# Reshaping a minibinder's interface with a bacterial PemK-like protein

The starting design is an 81-residue minibinder that lies against a bacterial PemK-like protein with a long acidic loop and its second and third helices. Every structure and binding outcome described here is a computational prediction, and none comes from an experiment.

Target sequence: MGTSTGIALSSGLCPGGVVLLPFPFSDLSETKLRPALLIAETGRGDWICCQITSQPYADPQAVEIDDNHFAKGSLRRISYVRPGKLFTANRSLFRRSLGLISANALESIRKALIAIISSPAASA

Starting binder: DEERAVTRLARAAALRQFRRMRRLGRRPPRPDEDDDDDEPYDPVYAEFRRRLGGDLRLLRLAWRTFHAALYRLAAEDEAAQ

In the binder's loop, P31 rests on target Y57, D34 and D36 form salt bridges with target R82 and R34 respectively, and D38 leans on target K32. From helix 2, Y45 lies against target R77 and I78. Along helix 3, L56 and R60 face the acidic patch around target E64 and D66, W63 hydrogen-bonds to the backbone of target S54, and R64, H67 and A68 cover the target loop at P56 and Y57.

## Step 1: D to N at position 37

Replacing D with N at position 37 is expected to leave affinity about the same. Both side chains only graze target S54 and R77, and the asparagine also brushes target L20 and L33. The charge on this loop residue seems to matter little in this pose, and the starting design is retained.

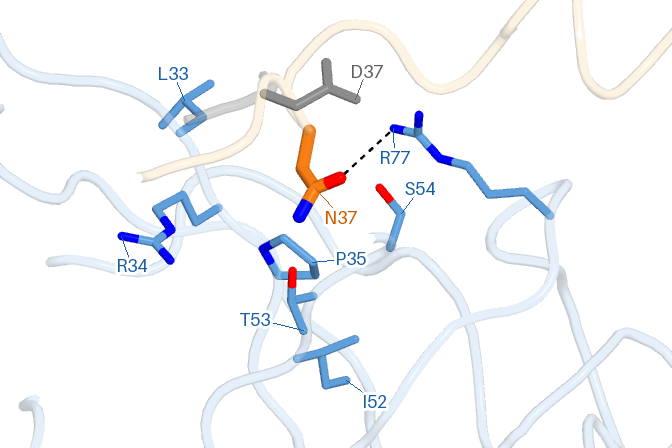
D to N at position 37, with the old side chain gray, the new one orange, and target residues including L33, S54 and R77 blue. These views use one predicted model apiece and draw its polar contacts as dashes; the description keeps to bonds found in a majority of the models.

## Step 2: P to N at position 29

P to N at position 29 makes no appreciable difference to predicted affinity. Either residue sits at the fringe of the interface, just reaching target Q55. The salt bridges from binder D36 to target R34 and binder R60 to target D66 drop out, while binder P40 settles against target R76. Removing the proline's backbone restraint brings no evident benefit, so it stays.

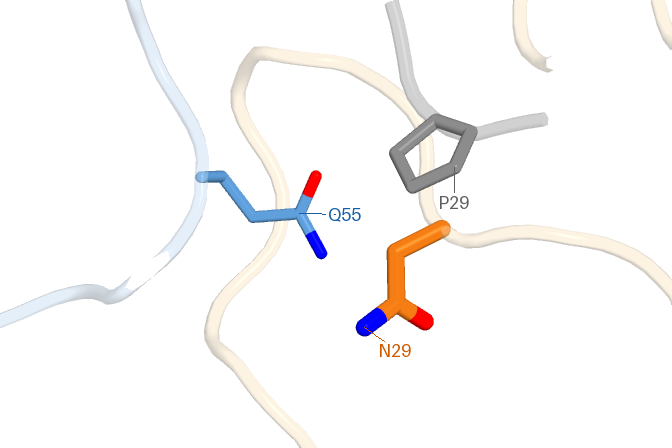
P to N at position 29, beside target Q55.

## Step 3: D to E at position 35 and D to W at position 38

Together, D to E at position 35 and D to W at position 38 are expected to enhance affinity. Binder D35 hardly reaches the target, whereas the longer glutamate lies along target T53, S54 and Q55 and hydrogen-bonds to S54. At position 38, the aspartate's contact with target K32 gives way to a tryptophan set among target P35, I52, T53, S54, L75 and R77.

Extra reach and a broad ring on a partly nonpolar surface could both help, but this step cannot separate them. The pair is carried forward in the best design so far.

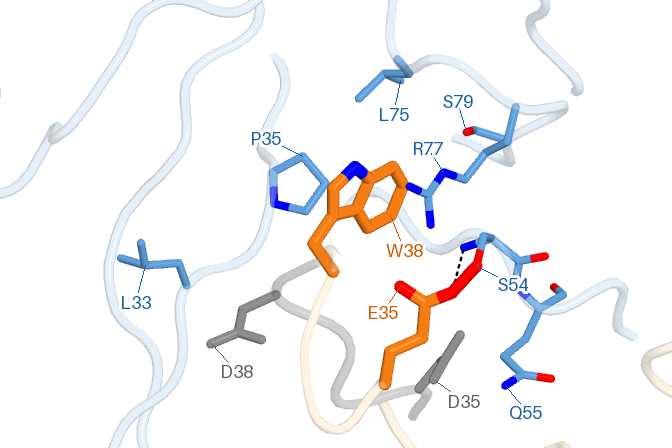
D to W at position 38 and D to E at position 35, with target residues including P35, S54, Q55, L75 and R77.

## Step 4: D to P at position 36

With D to P at position 36, modelled affinity holds roughly level. The aspartate rests on target F25 and makes a backbone hydrogen bond to target K32. Proline gives up the packing, keeps that bond and adds another to target R34, suggesting that the main chain does much of the work here. The replacement is not kept.

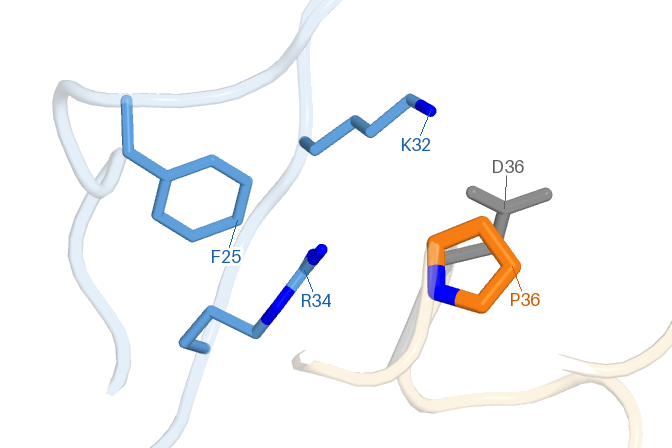
D to P at position 36, near target F25, K32 and R34.

## Step 5: R to S at position 60

R to S at position 60 is expected to reduce affinity. The arginine on helix 3 forms a salt bridge with target E64, while serine offers only a hydrogen bond. Nearby packing also changes, with binder W63 leaving target R77 and binder L56 leaving target I78. A short, neutral side chain is probably a poorer partner for this acidic patch, and R60 remains.

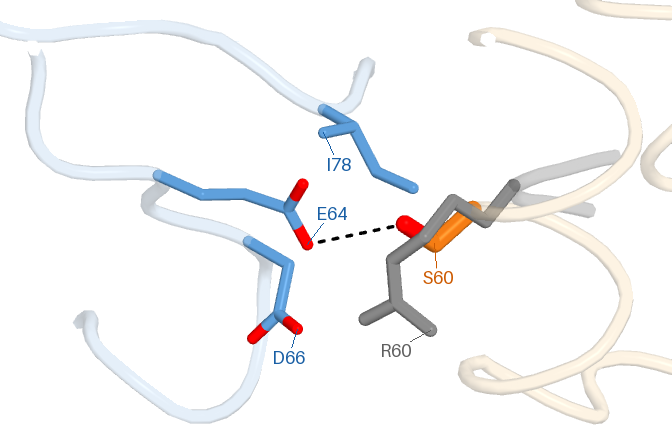
R to S at position 60, facing target E64, D66 and I78.

## Step 6: V to D at position 44

A large gain in predicted affinity follows V to D at position 44. Neither residue, on helix 2, makes a lasting contact with the target, so direct contacts do not explain it. Elsewhere, binder P29 gains a backbone hydrogen bond to target Q55, binder D34 meets target F25, and binder E35 packs against target R34, while the salt bridge from binder D42 to target R77 is lost. The effect may be indirect, through the seating of the loop. D44 joins the best design so far.

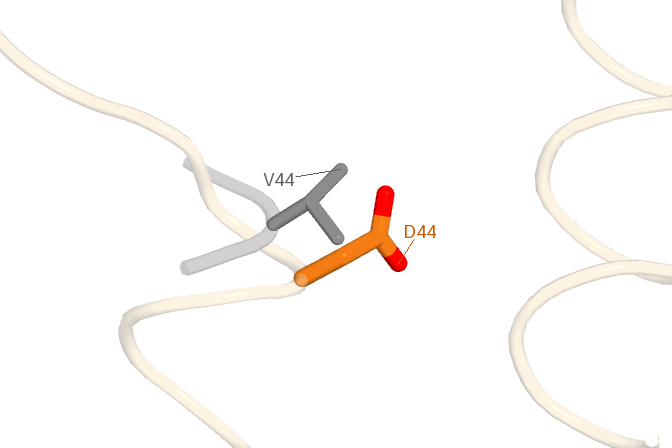
V to D at position 44, with no target residue close enough to be drawn.

## Step 7: E to K at position 35

Reversing the charge with E to K at position 35 is expected to reduce affinity. The glutamate makes a salt bridge with target R34 and hydrogen bonds to target T53 and the S54 backbone. Lysine only skims R34, which pairs with binder D34 instead. A positive side chain presumably fits poorly beside that arginine and cannot accept hydrogen bonds as a carboxylate does. E35 stays.

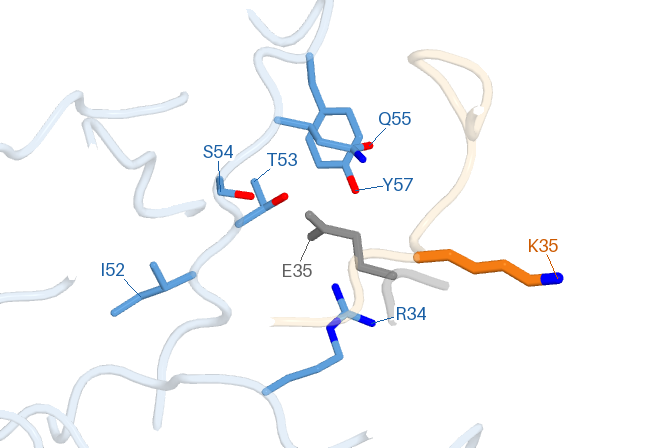
E to K at position 35, with target residues including R34, T53, S54 and Q55.

## Step 8: D to A at position 32

Predicted affinity falls with D to A at position 32. The aspartate has no steady partner on the target, and alanine merely brushes target Q55. Other loop contacts disappear, however, including binder D34 against target F25 and the backbone hydrogen bond from binder P40 to target R77. D32 may support the loop's shape or its overall charge, and it is retained.

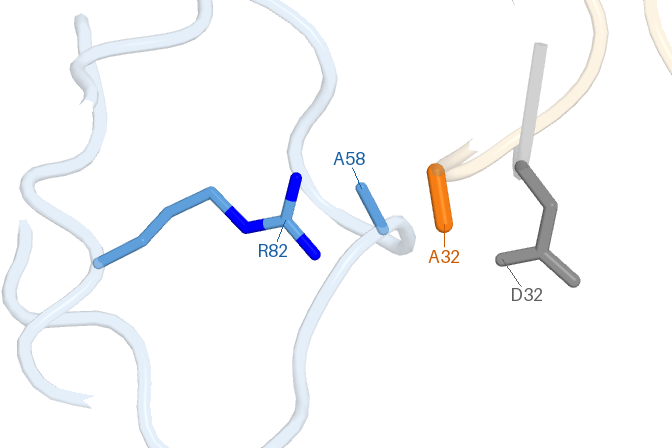
D to A at position 32, with target A58 and R82.

## Step 9: E to S at position 35

E to S at position 35 is expected to weaken binding. Serine makes a backbone hydrogen bond to target R34 but loses the salt bridge and the contacts along target T53, S54 and Q55. Taken with the lysine result, this suggests that avoiding a positive charge is not enough: the site favors a carboxylate with sufficient reach. The glutamate is kept.

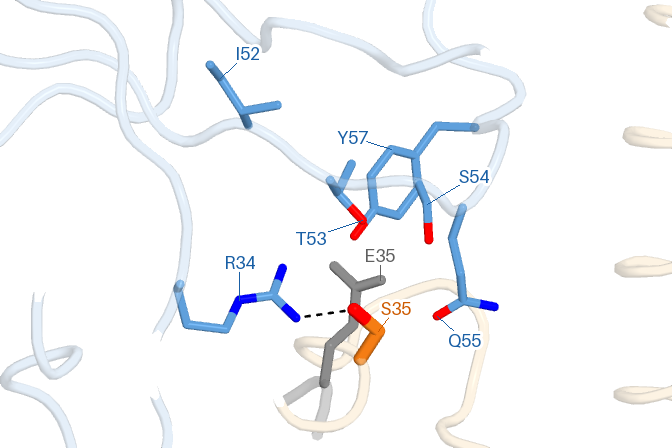
E to S at position 35, beside target R34 and the stretch from I52 to Q55.

## Step 10: W to Q at position 63

Changing W to Q at position 63 is expected to reduce affinity sharply. The tryptophan on helix 3 lies against target R77 and I78 and hydrogen-bonds to the target backbone at S54 and I78. Glutamine preserves those bonds and the I78 packing, but it loses R77 and the binder shifts its pose. The hydrogen bonds alone appear insufficient without the broad indole ring, so W63 stays.

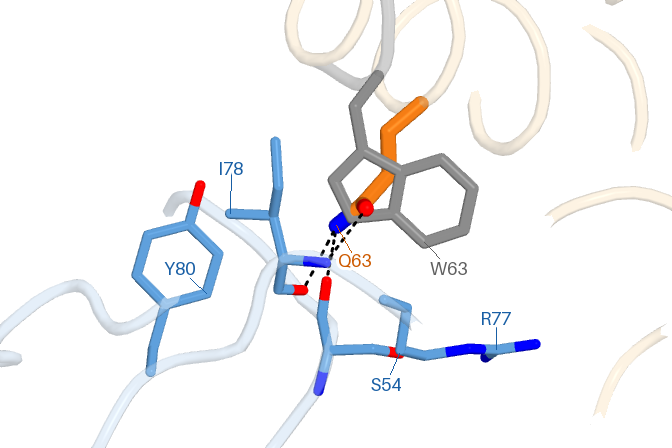
W to Q at position 63, among target S54, R77, I78 and Y80.

## Step 11: D to M at position 34

D to M at position 34 brings a large drop in predicted affinity. The aspartate rests against target F25 and hydrogen-bonds to the backbone of target S26. The methionine variant cannot be placed reliably on the target, so its contacts are unknown. A short polar side chain may be needed to secure this part of the loop, and the replacement is discarded.

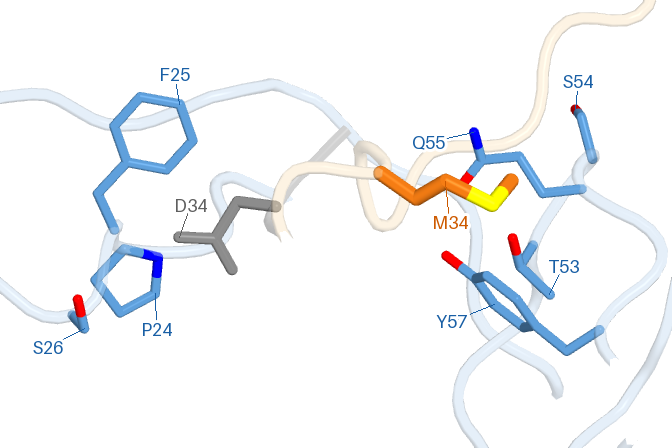
D to M at position 34, with the variant laid onto the earlier design's pose near target P24, F25 and S26.

## Step 12: D to V at position 34 and H to M at position 67

Combining D to V at position 34 with H to M at position 67 is expected to reduce affinity greatly. Beforehand, binder D34 meets target F25 and S26, and H67 on helix 3 rests on target P56. Afterward, the model gives no trustworthy bound arrangement. Another nonpolar residue at position 34 is a plausible cause, though the share due to position 67 is unknown. Neither is kept.

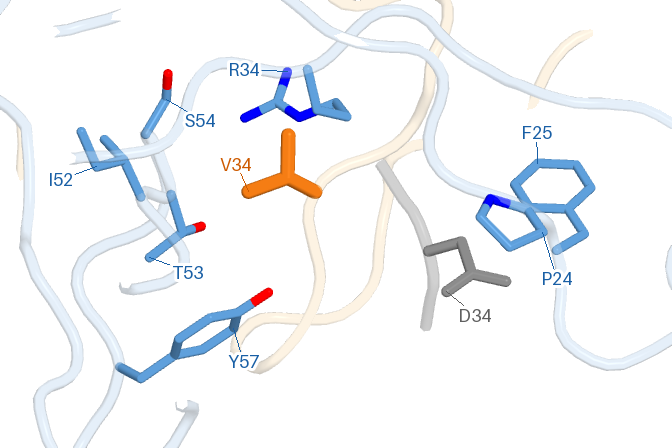
D to V at position 34, with the variant laid onto the earlier design's pose near target residues including P24, F25 and R34.

## Step 13: W to Y at position 63

Modelled affinity is much lower with W to Y at position 63. Tyrosine packs against target S54 and I78 and keeps the hydrogen bond to the I78 backbone, but it lacks tryptophan's bond to the S54 backbone and its contact with target R77. Glutamine loses R77 too, which suggests that the indole's particular size and shape matter more than aromatic character alone. W63 is retained.

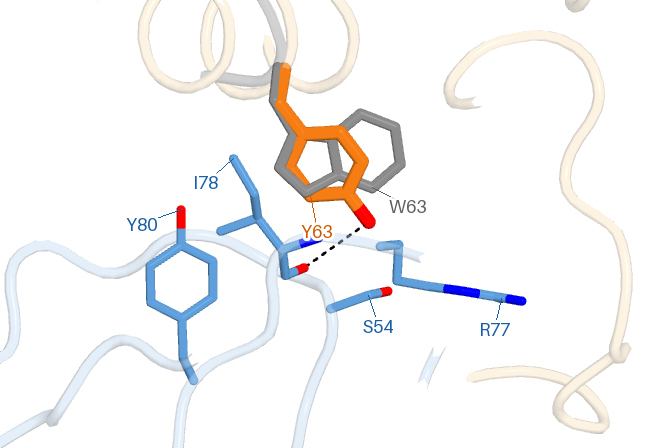
W to Y at position 63, with target S54, R77, I78 and Y80.

## Step 14: W to V at position 38

W to V at position 38 is expected to reduce affinity substantially. In the best design so far, the tryptophan spans target L20, P35, L75, R77 and L98, and its backbone pairs with that of target L33. Valine reaches only L20 and P35, and binder E35 loses its salt bridge to target R34. Although hydrophobic, valine seems too small to cover this patch, and W38 stays.

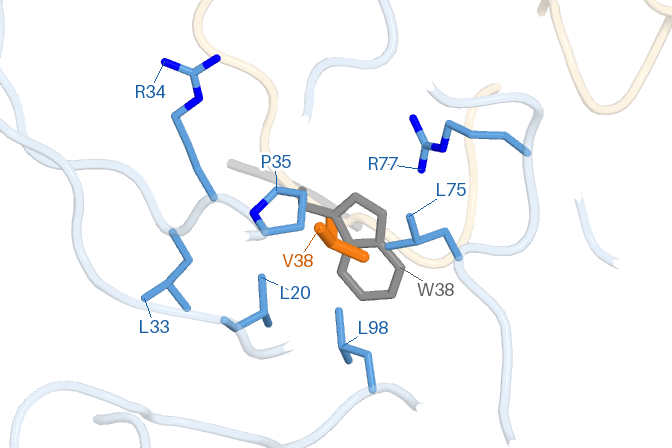
W to V at position 38, among target residues including L20, P35, L75 and L98.

## Step 15: Y to D at position 41 and R to K at position 60

Y to D at position 41, made alongside R to K at position 60, lowers predicted affinity. The loop tyrosine only grazes target R77, whereas the aspartate forms a salt bridge with target R76. Lysine keeps the arginine's bridge to target E64 and adds packing on target I78.

These local gains do not explain the outcome. Binder P29 and D34 lose contacts with target Q55 and F25 respectively, but neither replacement can be singled out, and both are dropped.

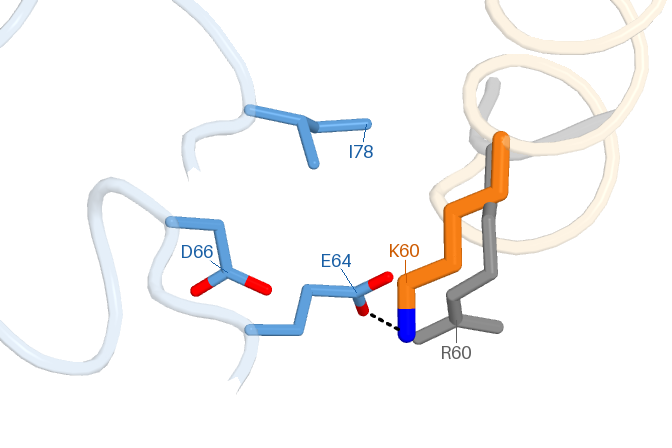
R to K at position 60, near target E64, D66 and I78.

## Step 16: D to Y at position 32

A steep loss of affinity is expected from D to Y at position 32. The aspartate holds no persistent target contact, and the tyrosine variant has no dependable pose, leaving little to compare. Since both a small and a large neutral residue do worse here, the negative charge or aspartate's influence on loop conformation may be what counts. D32 remains.

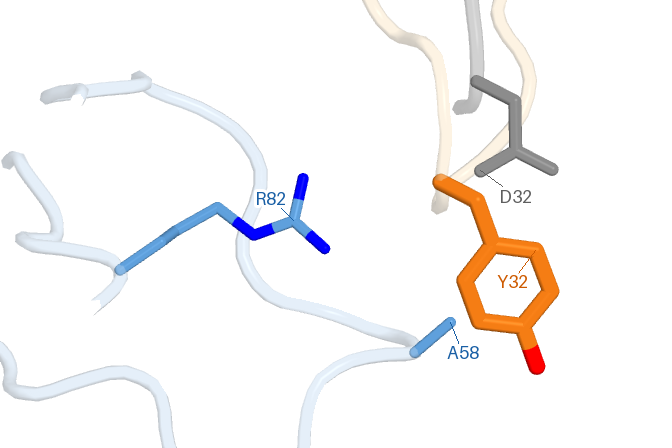
D to Y at position 32, with the variant laid onto the earlier design's pose near target A58 and R82.

## Step 17: L to R at position 56

L to R at position 56 is expected to enhance affinity. The leucine on helix 3 lies against target D66 and I78, whereas arginine forms a salt bridge with D66 and packs against target N68. A long, positive side chain probably suits this acidic, polar edge better. The backbone hydrogen bond from binder P29 to target Q55 disappears here too, so its loss alone is unlikely to explain the earlier setbacks. R56 enters the best design so far.

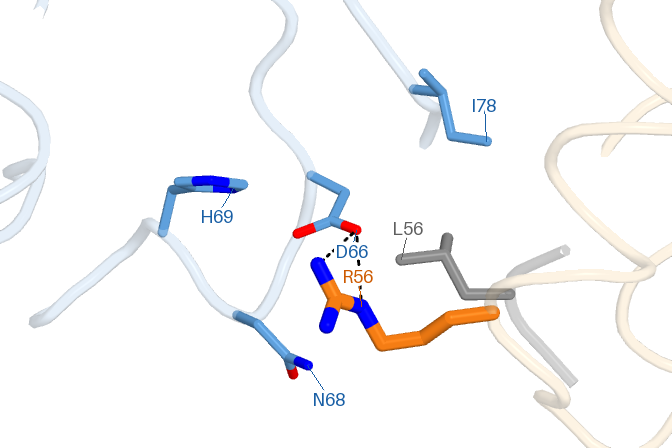
L to R at position 56, with target D66, N68, H69 and I78.

## Step 18: W to D at position 38

Restoring the starting residue, W to D at position 38, is expected to reduce affinity markedly. The tryptophan's packing across target L20, P35, L75, R77 and L98 gives way to a glancing contact with target L33. Binder E35 also loses its hold on target T53 and Q55. As with valine, the effects spread along the loop, suggesting that W38 both covers the nonpolar patch and anchors its neighbors. The tryptophan is kept.

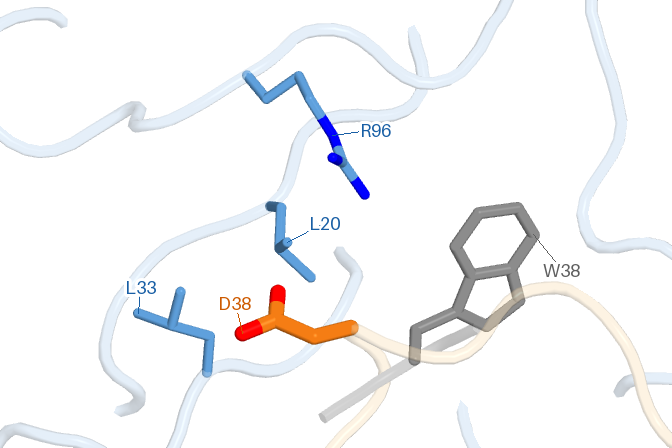
W to D at position 38, with the old binder laid onto the new pose beside target L20, L33 and R96.

## Step 19: R to P at position 30 and E to D at position 33

Predicted affinity drops heavily with R to P at position 30 and E to D at position 33. Binder R30 makes a backbone hydrogen bond to target Q55, while proline only brushes target Q55 and Y57. Shortening binder E33 removes its faint contact with Q55, and binder E35 loses its salt bridge to target R34 and hydrogen bond to target T53. Proline's restricted backbone and missing amide hydrogen could disturb the loop, but its effect is not isolated. Neither replacement is carried forward.

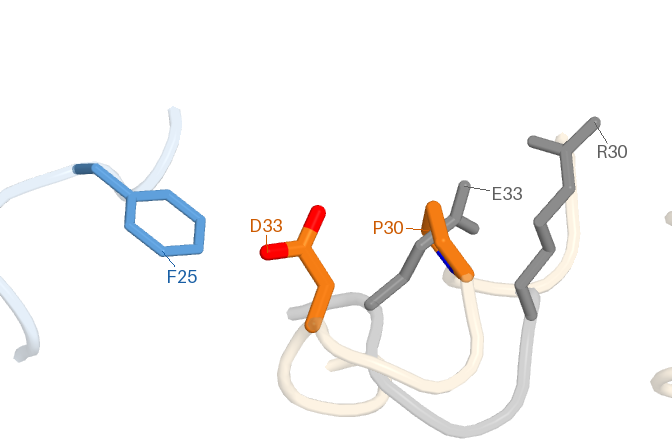
R to P at position 30 and E to D at position 33, with target F25.

## The final design

The best design overall is the one from step 17, and its predicted affinity is far higher than that of the start. It carries D to E at position 35, D to W at position 38, V to D at position 44 and L to R at position 56, and its interface is modelled with confidence.

Final binder: DEERAVTRLARAAALRQFRRMRRLGRRPPRPDEDEDDWEPYDPDYAEFRRRLGGDRRLLRLAWRTFHAALYRLAAEDEAAQ

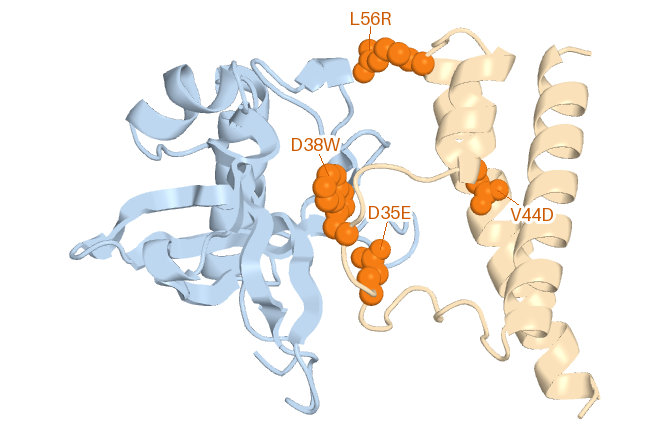
The whole final complex, with the target pale blue, the binder pale orange, and side chains that differ from the start as orange spheres.

## What this target wants from a binder

The predictions favor tryptophan anchors at binder positions 38 and 63. W38 covers the nonpolar patch formed by target L20, P35, L75 and L98, while W63 lies on target R77 and I78 and hydrogen-bonds to the target backbone. Every smaller residue tried at either position, even tyrosine at 63, carries a large predicted cost.

Around these anchors, the models favor an acidic loop and a basic face on helix 3. Binder E35 reaches target R34, T53 and S54, and binder D34 meets target F25 and S26. Binder R56 and R60 pair with target D66 and E64 respectively. Aspartate is also preferred at binder positions 32 and 44, although neither has a steady partner, so a residue without contacts is not necessarily free to change.

The predictions argue against nonpolar residues at binder position 34, lysine or serine at 35, serine at 60, and alanine or tyrosine at 32. Proline at 30 with aspartate at 33 is disfavored as a pair, as is aspartate at 41 with lysine at 60. Binder positions 29, 36 and 37 look more tolerant, though each judgment rests on a single replacement in an earlier design.